# Mutating a nanobody against a Pseudomonas DUF3077 protein

The target was a DUF3077 domain-containing protein from Pseudomonas.

Target sequence: MTTDHDLKTVGKTLFGRYDAENIPLFSVSAGVSIEEALEHASCLMGCVRELTLVDSMGDEADVRVWSAHYLGEMAKAIIDDVTIGLKHSRTRP

Starting nanobody, numbered sequentially along the chain: DVQLVESGGGLVQAGGSLRLSCAASGFNYYDLFSYWGRQAPGKGREWVSGIIPAGGSTAYASSVKGRFTISRDNAKNTLYLQMNNLKPEDTALYYCVKFVAIRDPSTGRLQHFVYWGQGTQVTVSS

This is the structural model for those sequences.
């Protein structure tokens, strides 16, 4: 029986689709503990929160929106990969 | 602890170039996002350019796109801003900002922090 701290990222989540062919450039690294992976996702979302605050909205909203989008994409990819790993652990013999 | 030290500012004539550096010190942190900002006298802060260390994705304010280039040297832990075709309206205090994740030794938790440099003055004369 696998506990949460024994579970790892599976490396199946691809992201970074920036060209016309929609080919992903990046994947989540396999073998990272679920706790550490979620901590990174939490830190990335903390950055997104700060980047979207009104007081930081100067006259360059495009740069802040781009930054929040990219960091959010990374956080989502981590969470999705963790979710895949959790589903796989429930189906293992 | 992380410290950021900017350099490379100075006085330059319009049309000239400068290269700013932001040297980061410290160990045991994850570099999440970095950017250059600037503040002209009597004006609010303006985002100039950002870079995500993983993959090297970059973004620029419309006012500097095509003239400024952000880059990193991972081995030296240094952020750069190459500024070409400088204009008097580029005159400002330029500062780097770094978003990092650090594991707090007292709690064992990974937390994000934002560090600011003191800035380097760029003055563009007509």
């Amino acid at each position: 029986m696998t506990t949460d701290h024994d579970l790892k990222t599976v490396g199946k989540t691809l992201f970074g689709r920036y060209d016309a062919e929609n080919i992903p450039l990046f994947s989540v690294s396999a073998g990272v503990s679920i706790e550490e992976a979620l901590e990174h996702a939490s830190c990335l979302m903390g950055c997104v929160r700060e980047l979207t605050l009104v007081d930081s909205m100067g006259d360059e909203a495009d740069v802040r929106v781009w930054s929040a989008h990219y960091l959010g994409e990374m956080a989502k990819a981590i969470i999705d990969d963790v979710t895949i790993g959790l589903k796989h652990s429930r189906t293992r013999p | 602890d992380v410290q950021l030290v900017e350099s490379g500012g100075g006085l330059v004539q319009a049309g000239g170039s400068l290269r700013l550096s932001c040297a980061a010190s410290g160990f045991n942190y994850y570099d999440l996002f970095s950017y250059w900002g600037r503040q002209a006298p009597g004006k609010g802060r303006e985002w100039v350019s950002g870079i995500i260390p993983a993959g090297g994705s970059t973004a620029y304010a419309s006012s500097v796109k095509g003239r400024f280039t952000i880059s990193r040297d991972n081995a030296k832990n240094t952020l750069y801003l190459q500024m070409n075709n400088l204009k008097p309206e580029d005159t400002a205090l330029y500062y780097c900002v770094k978003f990092v994740a650090i594991r707090d030794p007292s709690t064992g938790r990974l937390q994000h922090f934002v560090y600011w440099g003191q800035g380097t003055q760029v003055t563009v004369s007509s």

Every structure and outcome here is a model's prediction about the interface, and none was measured in a lab.

## 1. I52L, A59M, A101R

In the nanobody's CDR2, Ile52 lay against target Trp66 and Tyr70, and Ala59 against Val63 and Trp66. In CDR3, Ala101 touched target Cys43.

For this candidate, predicted binding was lower than for the starting nanobody, which remained the working design. The model could not place it confidently. Methionine and arginine may have crowded spaces that suited alanine, though the reshaped side chain at 52 could also have mattered.

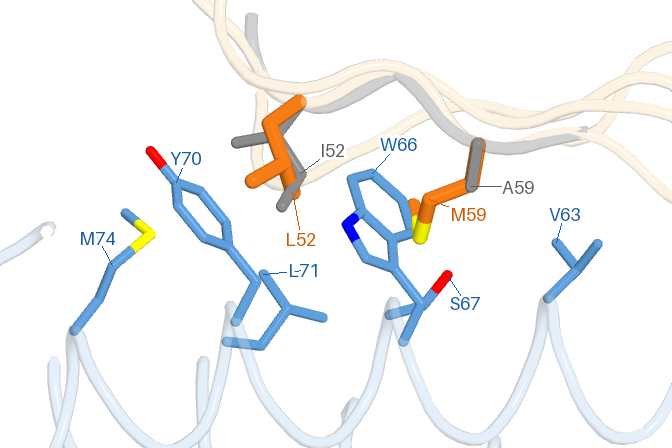
I52L and A59M overlaid on the earlier pose near target Val63, Trp66 and Tyr70, with old side chains gray, new ones orange and target residues blue. Throughout, dashed lines are the polar contacts of just the one model drawn; a bond that most other predictions lack is treated as absent in the text.

## 2. Y30F, G55I

Tyr30 in CDR1 rested on target His40, while Gly55 in CDR2 only grazed target Phe26.

The predicted effect on affinity was beneficial, and both mutations entered the working design. Phe30 kept the His40 contact, Ile55 packed against Phe26 and Tyr70, and binder Ser57 gained a hydrogen bond to target Trp66. Putting a hydrophobic side chain beside aromatic rings is a plausible explanation, but neither mutation was tested alone.

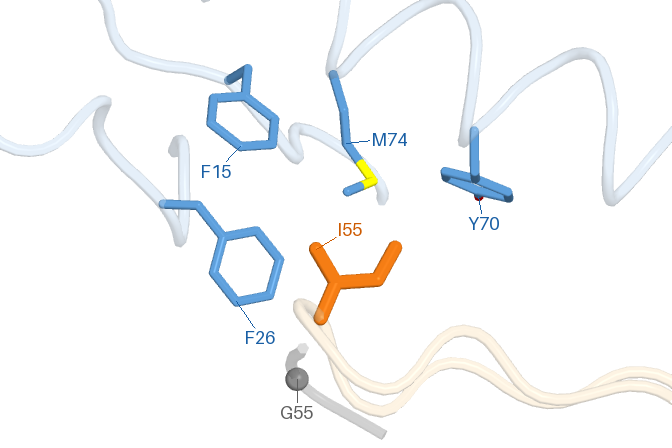
G55I beside target Phe15, Phe26, Tyr70 and Met74.

## 3. I51L

Ile51 in CDR2 sat at the edge of the interface, just brushing target Trp66.

For I51L, the model expected binding to hold, and the working design kept isoleucine. Leucine made equally little contact, so trading one hydrophobic isomer for another probably changed little that the target could feel.

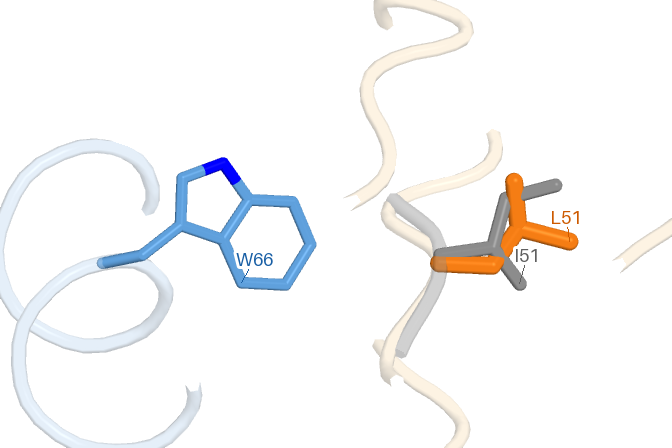
I51L next to target Trp66.

## 4. I52N, L110N

In the working design, Ile52 nestled against target Trp66, Tyr70 and Leu71. Leu110 in CDR3 covered target Glu39, His40 and Cys43.

Predicted binding by this variant trailed far behind the working design, and it was discarded. No reliable complex emerged. Asparagine's amide needs hydrogen-bond partners when buried, so it was probably a poor substitute at one or both of these packing sites.

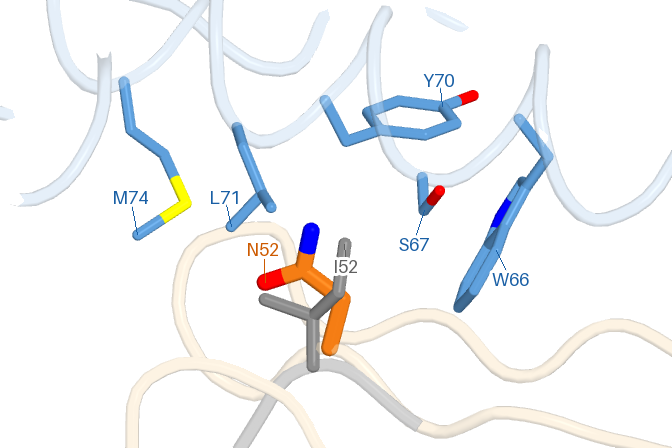
I52N overlaid on the earlier pose near target Trp66, Tyr70 and Leu71.

## 5. F33K, I51D, H112S

Phe33 in CDR1 lay among target Leu51, Trp66, Ser67 and Leu71, while binder Ile51 hardly reached Trp66. His112 in CDR3 touched target Cys43 and Gly46 and hydrogen-bonded to Glu50.

Once these mutations were introduced, the modelled interaction weakened sharply, and none was kept. The candidate had no dependable pose. Lysine would bring a charge into a largely hydrophobic patch, aspartate might disturb the nanobody's own packing, and serine would cover less surface than histidine.

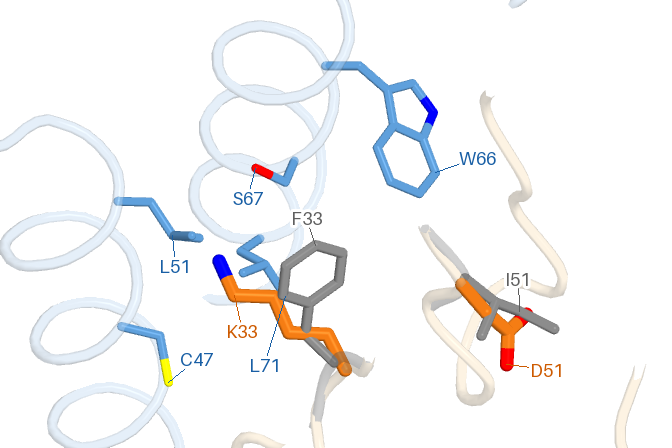
F33K and I51D overlaid on the earlier pose near target Leu51, Trp66, Ser67 and Leu71.

## 6. I52E, I55W, L110R

All of these binder positions held aliphatic side chains: Ile52 on target Trp66, Tyr70 and Leu71, Ile55 on Phe26 and Tyr70, and Leu110 on Glu39, His40 and Cys43.

This variant was dropped, with far worse predicted binding and no trustworthy placement. Burying charges at 52 and 110 would be costly, and tryptophan might have been too large at 55, but their effects could not be separated.

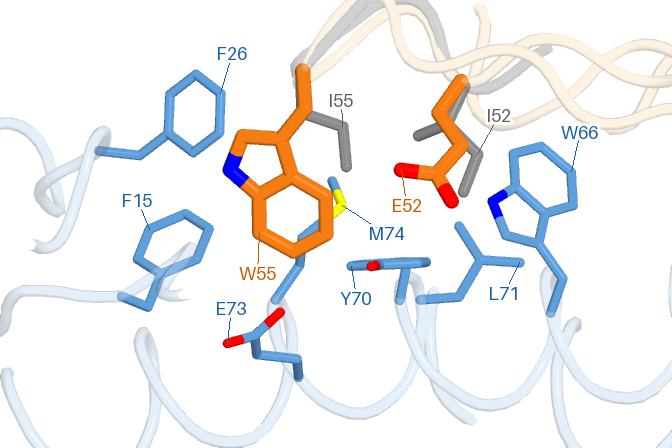
I55W and I52E overlaid on the earlier pose near target Phe26, Trp66, Tyr70 and Leu71.

## 7. L32M, G50H, I52F

Leu32 in CDR1 touched target Cys43 and Cys47. In CDR2, Gly50 skimmed target Val63 and Trp66, and Ile52 met Trp66, Tyr70 and Leu71.

Predicted binding was much lower, so the working design stood. The model found no convincing arrangement. No strongly charged group had been added, which suggests a problem of shape: rings at 50 and 52 may have needed more room than was available.

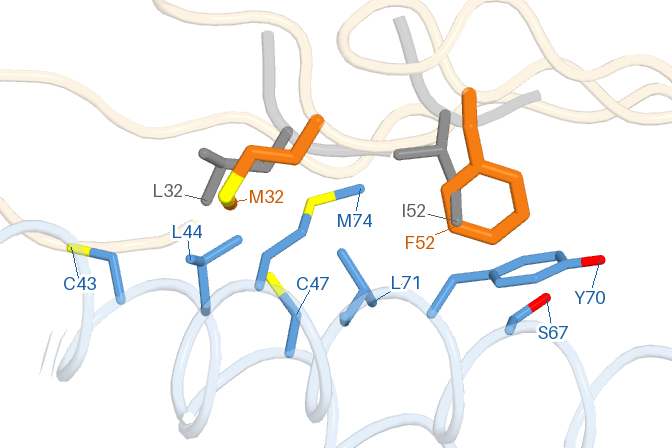
I52F and L32M with target Cys43, Cys47, Tyr70 and Leu71.

## 8. F30R, I55V, F99N

Binder Phe30 leaned on target His40, and Ile55 on Phe26 and Tyr70. Phe99 in CDR3 covered target Cys47 and Leu51.

The expected effect on affinity was detrimental, and the mutations were left behind. Arg30 hydrogen-bonded to His40, and Val55 touched target Phe15, Phe26 and Met74 but lost Tyr70. Asn99 reached only Cys47, and the binder's hydrogen bonds to target Trp66 and Glu50 disappeared. Smaller side chains at 55 and 99 may have loosened the fit.

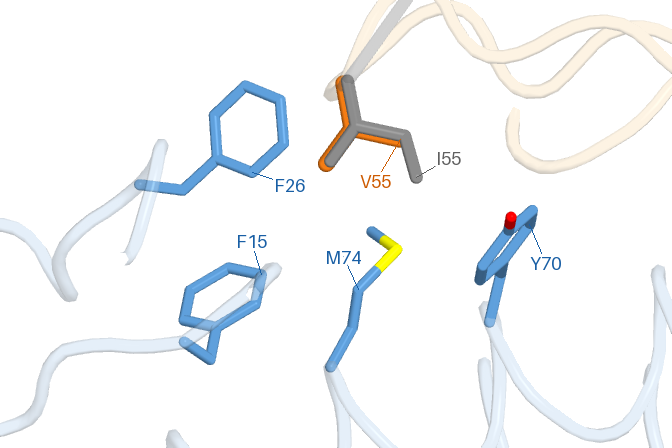
I55V among target Phe15, Phe26, Tyr70 and Met74.

## 9. F30L, I52T, T58K

Binder Phe30 contacted target His40, and Ile52 contacted Trp66, Tyr70 and Leu71. Thr58 in CDR2 had only a glancing contact with Trp66.

The model expected binding to fall steeply, and the candidate was set aside. Its pose was uncertain. Threonine branches like isoleucine but is shorter and polar, so it may have filled that hydrophobic site poorly. Every substitution at 52 had accompanied a predicted loss, though always alongside other mutations.

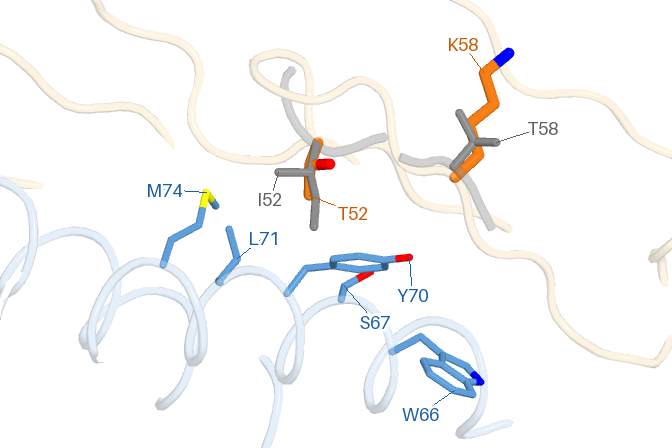
I52T and T58K near target Trp66, Tyr70 and Leu71.

## 10. F33E, I55P, A59M

Binder Phe33 packed with target Leu51, Trp66, Ser67 and Leu71, Ile55 with Phe26 and Tyr70, and Ala59 with Trp66.

Computed binding fell well short of the working design, which was retained. The model could not settle on a complex. Glutamate, like lysine earlier, would put a charge beside the target's leucines. Proline could also have distorted CDR2, and methionine could have crowded Trp66.

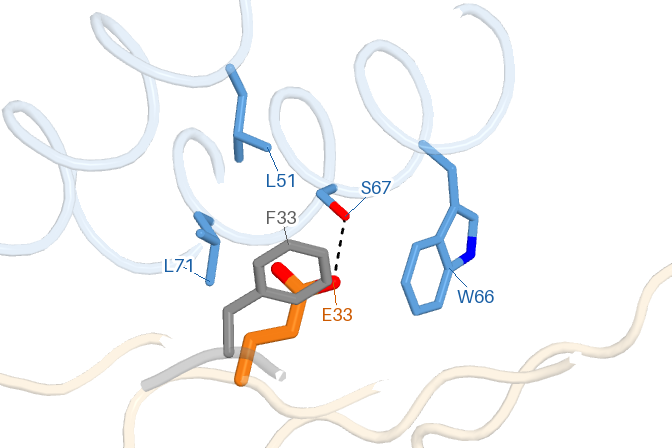
F33E with target Leu51, Trp66, Ser67 and Leu71.

## 11. I55N, F99Y, H112Q

Binder Ile55 sat on target Phe26 and Tyr70, and Phe99 on Cys47 and Leu51. His112 touched target Cys43 and Gly46 and hydrogen-bonded to Glu50.

With these mutations the predicted interaction weakened, and they were not carried forward. Tyr99 preserved the old contacts, while Gln112 kept the packing without the hydrogen bond. Asn55 lost Tyr70, and binder Ser57 lost its bond to Trp66. A poorer CDR2 fit against the target's aromatic rings is one reasonable reading.

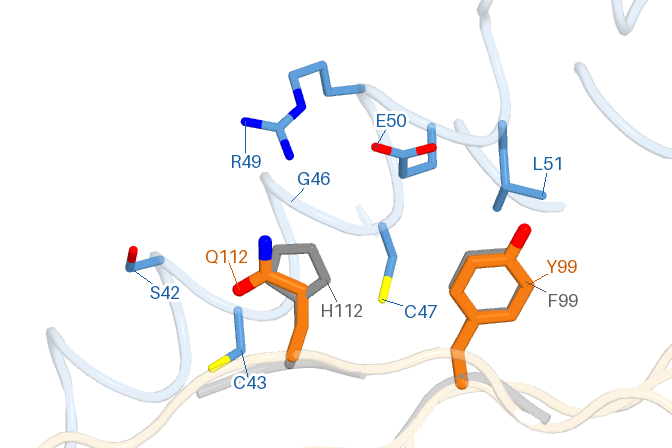
H112Q and F99Y near target Cys43, Gly46, Cys47, Glu50 and Leu51.

## 12. F30N

This mutation removed the binder ring that rested on target His40.

The variant brought no predicted gain or loss, so Phe30 stayed. Asn30 scarcely reached His40, which suggests that ring packing at this position contributed little.

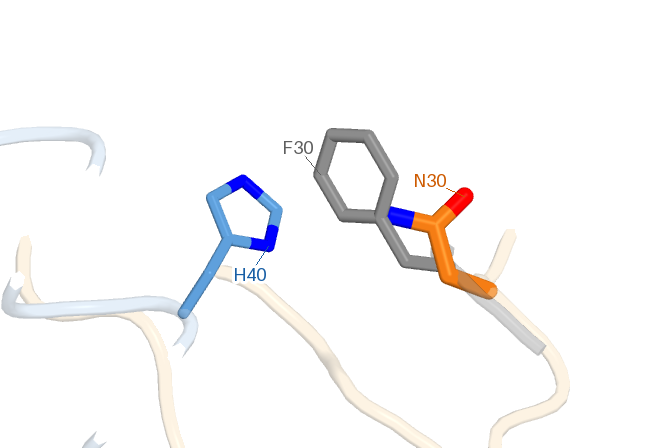
F30N beside target His40.

## 13. R103E

Arg103 in CDR3 formed a salt bridge with target Glu39.

For R103E, predicted binding was far lower, and arginine was retained. No confident complex remained. The reversal presumably turned attraction into repulsion from Glu39 and nearby target Glu36. Because it came alone, the loss can be assigned to this mutation.

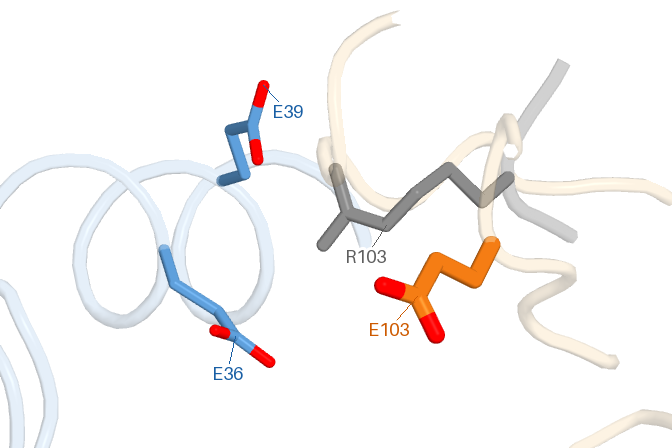
R103E overlaid on the earlier pose near target Glu36 and Glu39.

## 14. H112L

Binder His112 lay over target Cys43 and Gly46, with a hydrogen bond to Glu50.

The computed effect on affinity was beneficial, and H112L joined the working design. Leucine gave up the hydrogen bond but covered Cys43, Gly46 and Cys47, while binder Phe99 gained contact with Glu50. Glycine and cysteine leave a low, fairly nonpolar patch on the target helix, and covering it apparently mattered more than the polar bond.

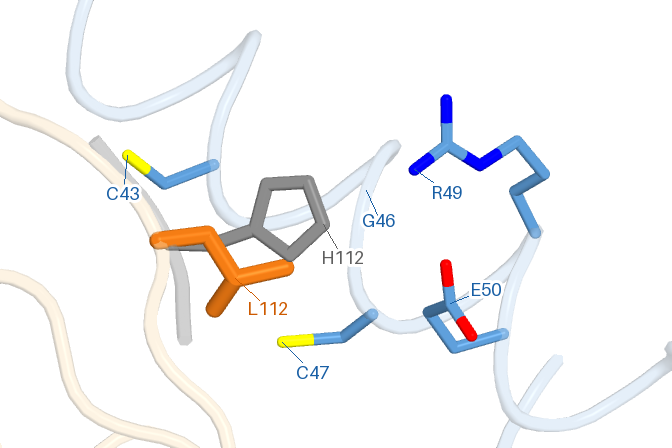
H112L against target Cys43, Gly46, Cys47 and Glu50.

## 15. L32W

Binder Leu32 now packed against target Cys43, Leu44 and Cys47.

For L32W, the model expected binding to stay about level, and leucine was kept. Trp32 touched Leu44 and both packed against and hydrogen-bonded to target His40, but lost the cysteines. The new contacts seem to have roughly balanced the old.

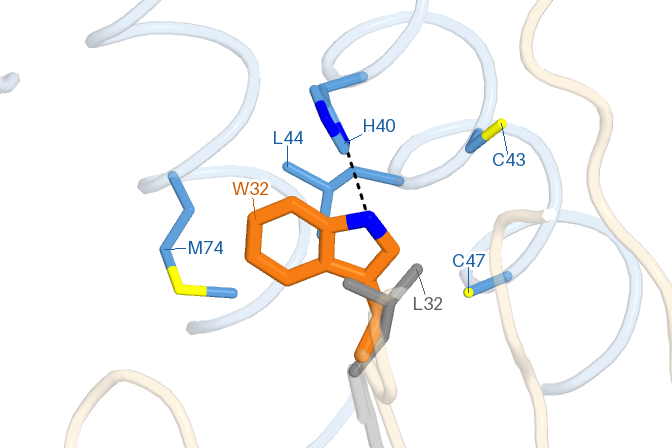
L32W near target His40, Cys43, Leu44 and Cys47.

## 16. F99Y

Binder Phe99 spanned target Cys47, Glu50 and Leu51.

Predicted binding by the F99Y variant resembled that of the working design, which went unchanged. Tyrosine touched the same residues, although binder Phe33 lost contact with target Ser67 and Leu71. The ring probably did the useful work, with no net benefit from the hydroxyl. This also made F99Y a less likely culprit in candidate 11.

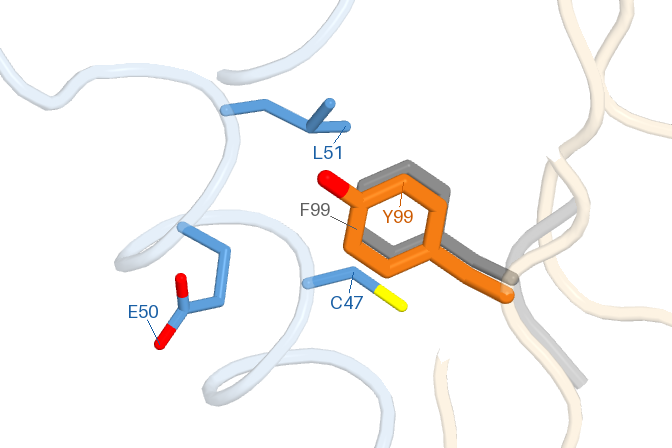
F99Y with target Cys47, Glu50 and Leu51.

## 17. F30E, A54H, S57Y

Binder Phe30 rested on target His40. In CDR2, Ala54 only just reached target Met74, and Ser57 hydrogen-bonded to Trp66.

Once these mutations were in place, the modelled interaction strengthened, and all entered the working design. Glu30 hydrogen-bonded to His40, and His54 packed on Met74. Tyr57 lay against target Trp66, Ser67 and Tyr70 and hydrogen-bonded to the backbone of Asp62. Larger CDR2 side chains probably covered more of the helix, though no mutation could be credited individually.

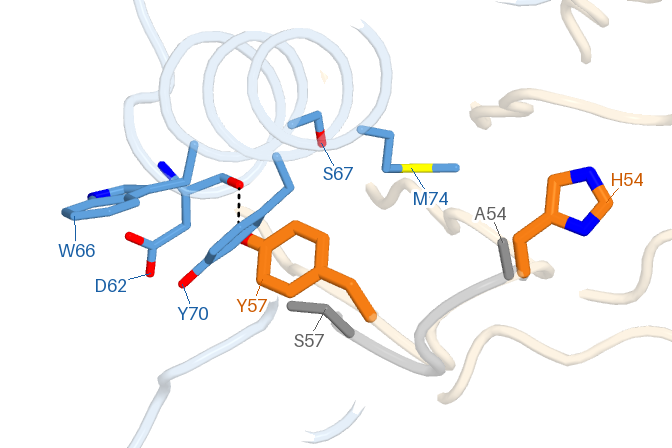
S57Y and A54H with target Asp62, Trp66, Ser67, Tyr70 and Met74.

## 18. E30W, F99I

Binder Glu30 hydrogen-bonded to target His40, and Phe99 touched target Cys47 and Glu50.

This variant was dropped for worse predicted binding. Trp30 traded the hydrogen bond for packing on His40 and Leu44, while Ile99 kept only Cys47. Binder Arg103 also lost a salt bridge to target Glu36, and Leu112 slipped off Cys47. Removing the ring at 99 may have unsettled CDR3, but Trp30 could share the responsibility.

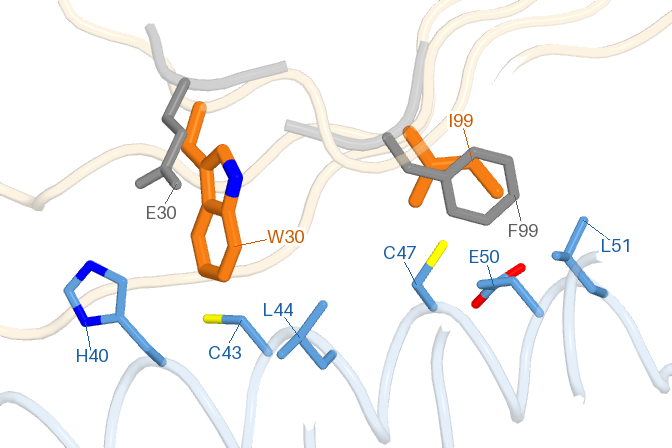
F99I and E30W near target His40, Leu44, Cys47 and Glu50.

## The final design and what the predictions favor

Candidate 17 was the best overall, carrying Y30E, A54H, G55I, S57Y and H112L relative to the start. Its interface was modelled confidently, and its predicted binding was far better than the starting nanobody's.

Final sequence: DVQLVESGGGLVQAGGSLRLSCAASGFNYEDLFSYWGRQAPGKGREWVSGIIPHIGYTAYASSVKGRFTISRDNAKNTLYLQMNNLKPEDTALYYCVKFVAIRDPSTGRLQLFVYWGQGTQVTVSS

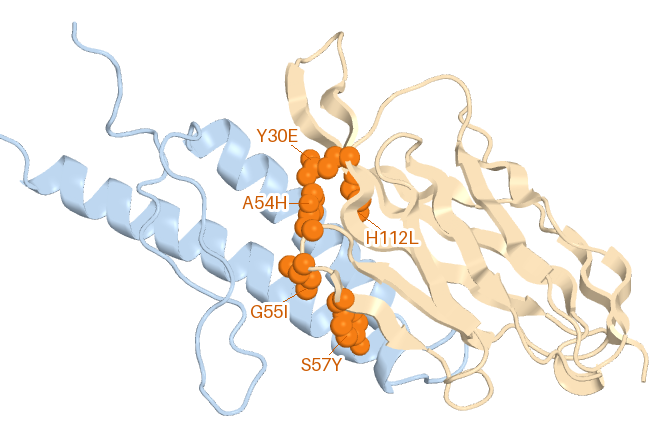
The final complex, with the target pale blue, the nanobody pale orange and the side chains that differ from the start as orange spheres.

The predictions favored close, mostly hydrophobic coverage of the target's helices. Along the target stretch from Glu36 to Leu51, that meant leucines at binder positions 32, 110 and 112, an aromatic ring at 99, and a positive Arg103 facing Glu36 and Glu39. Single mutations supported Arg103 and Leu112 most directly. Binder position 30 was more permissive, ending as a glutamate hydrogen-bonded to target His40.

Around target Trp66 to Met74, the favored combination was binder Phe33 and Ile52 against Leu71, His54 on Met74, Ile55 against Phe26 and Tyr70, and Tyr57 along Trp66. Framework Trp47, never mutated, covered target Leu51, Met57 and Val63.

The clearest thing to avoid was a negative charge at binder position 103. On the weaker evidence of combined mutations, the predictions also disfavored replacing Ile52, charging position 33, putting polar side chains at 55 or 110, removing the ring at 99, and adding bulk at 50, 59 or 101.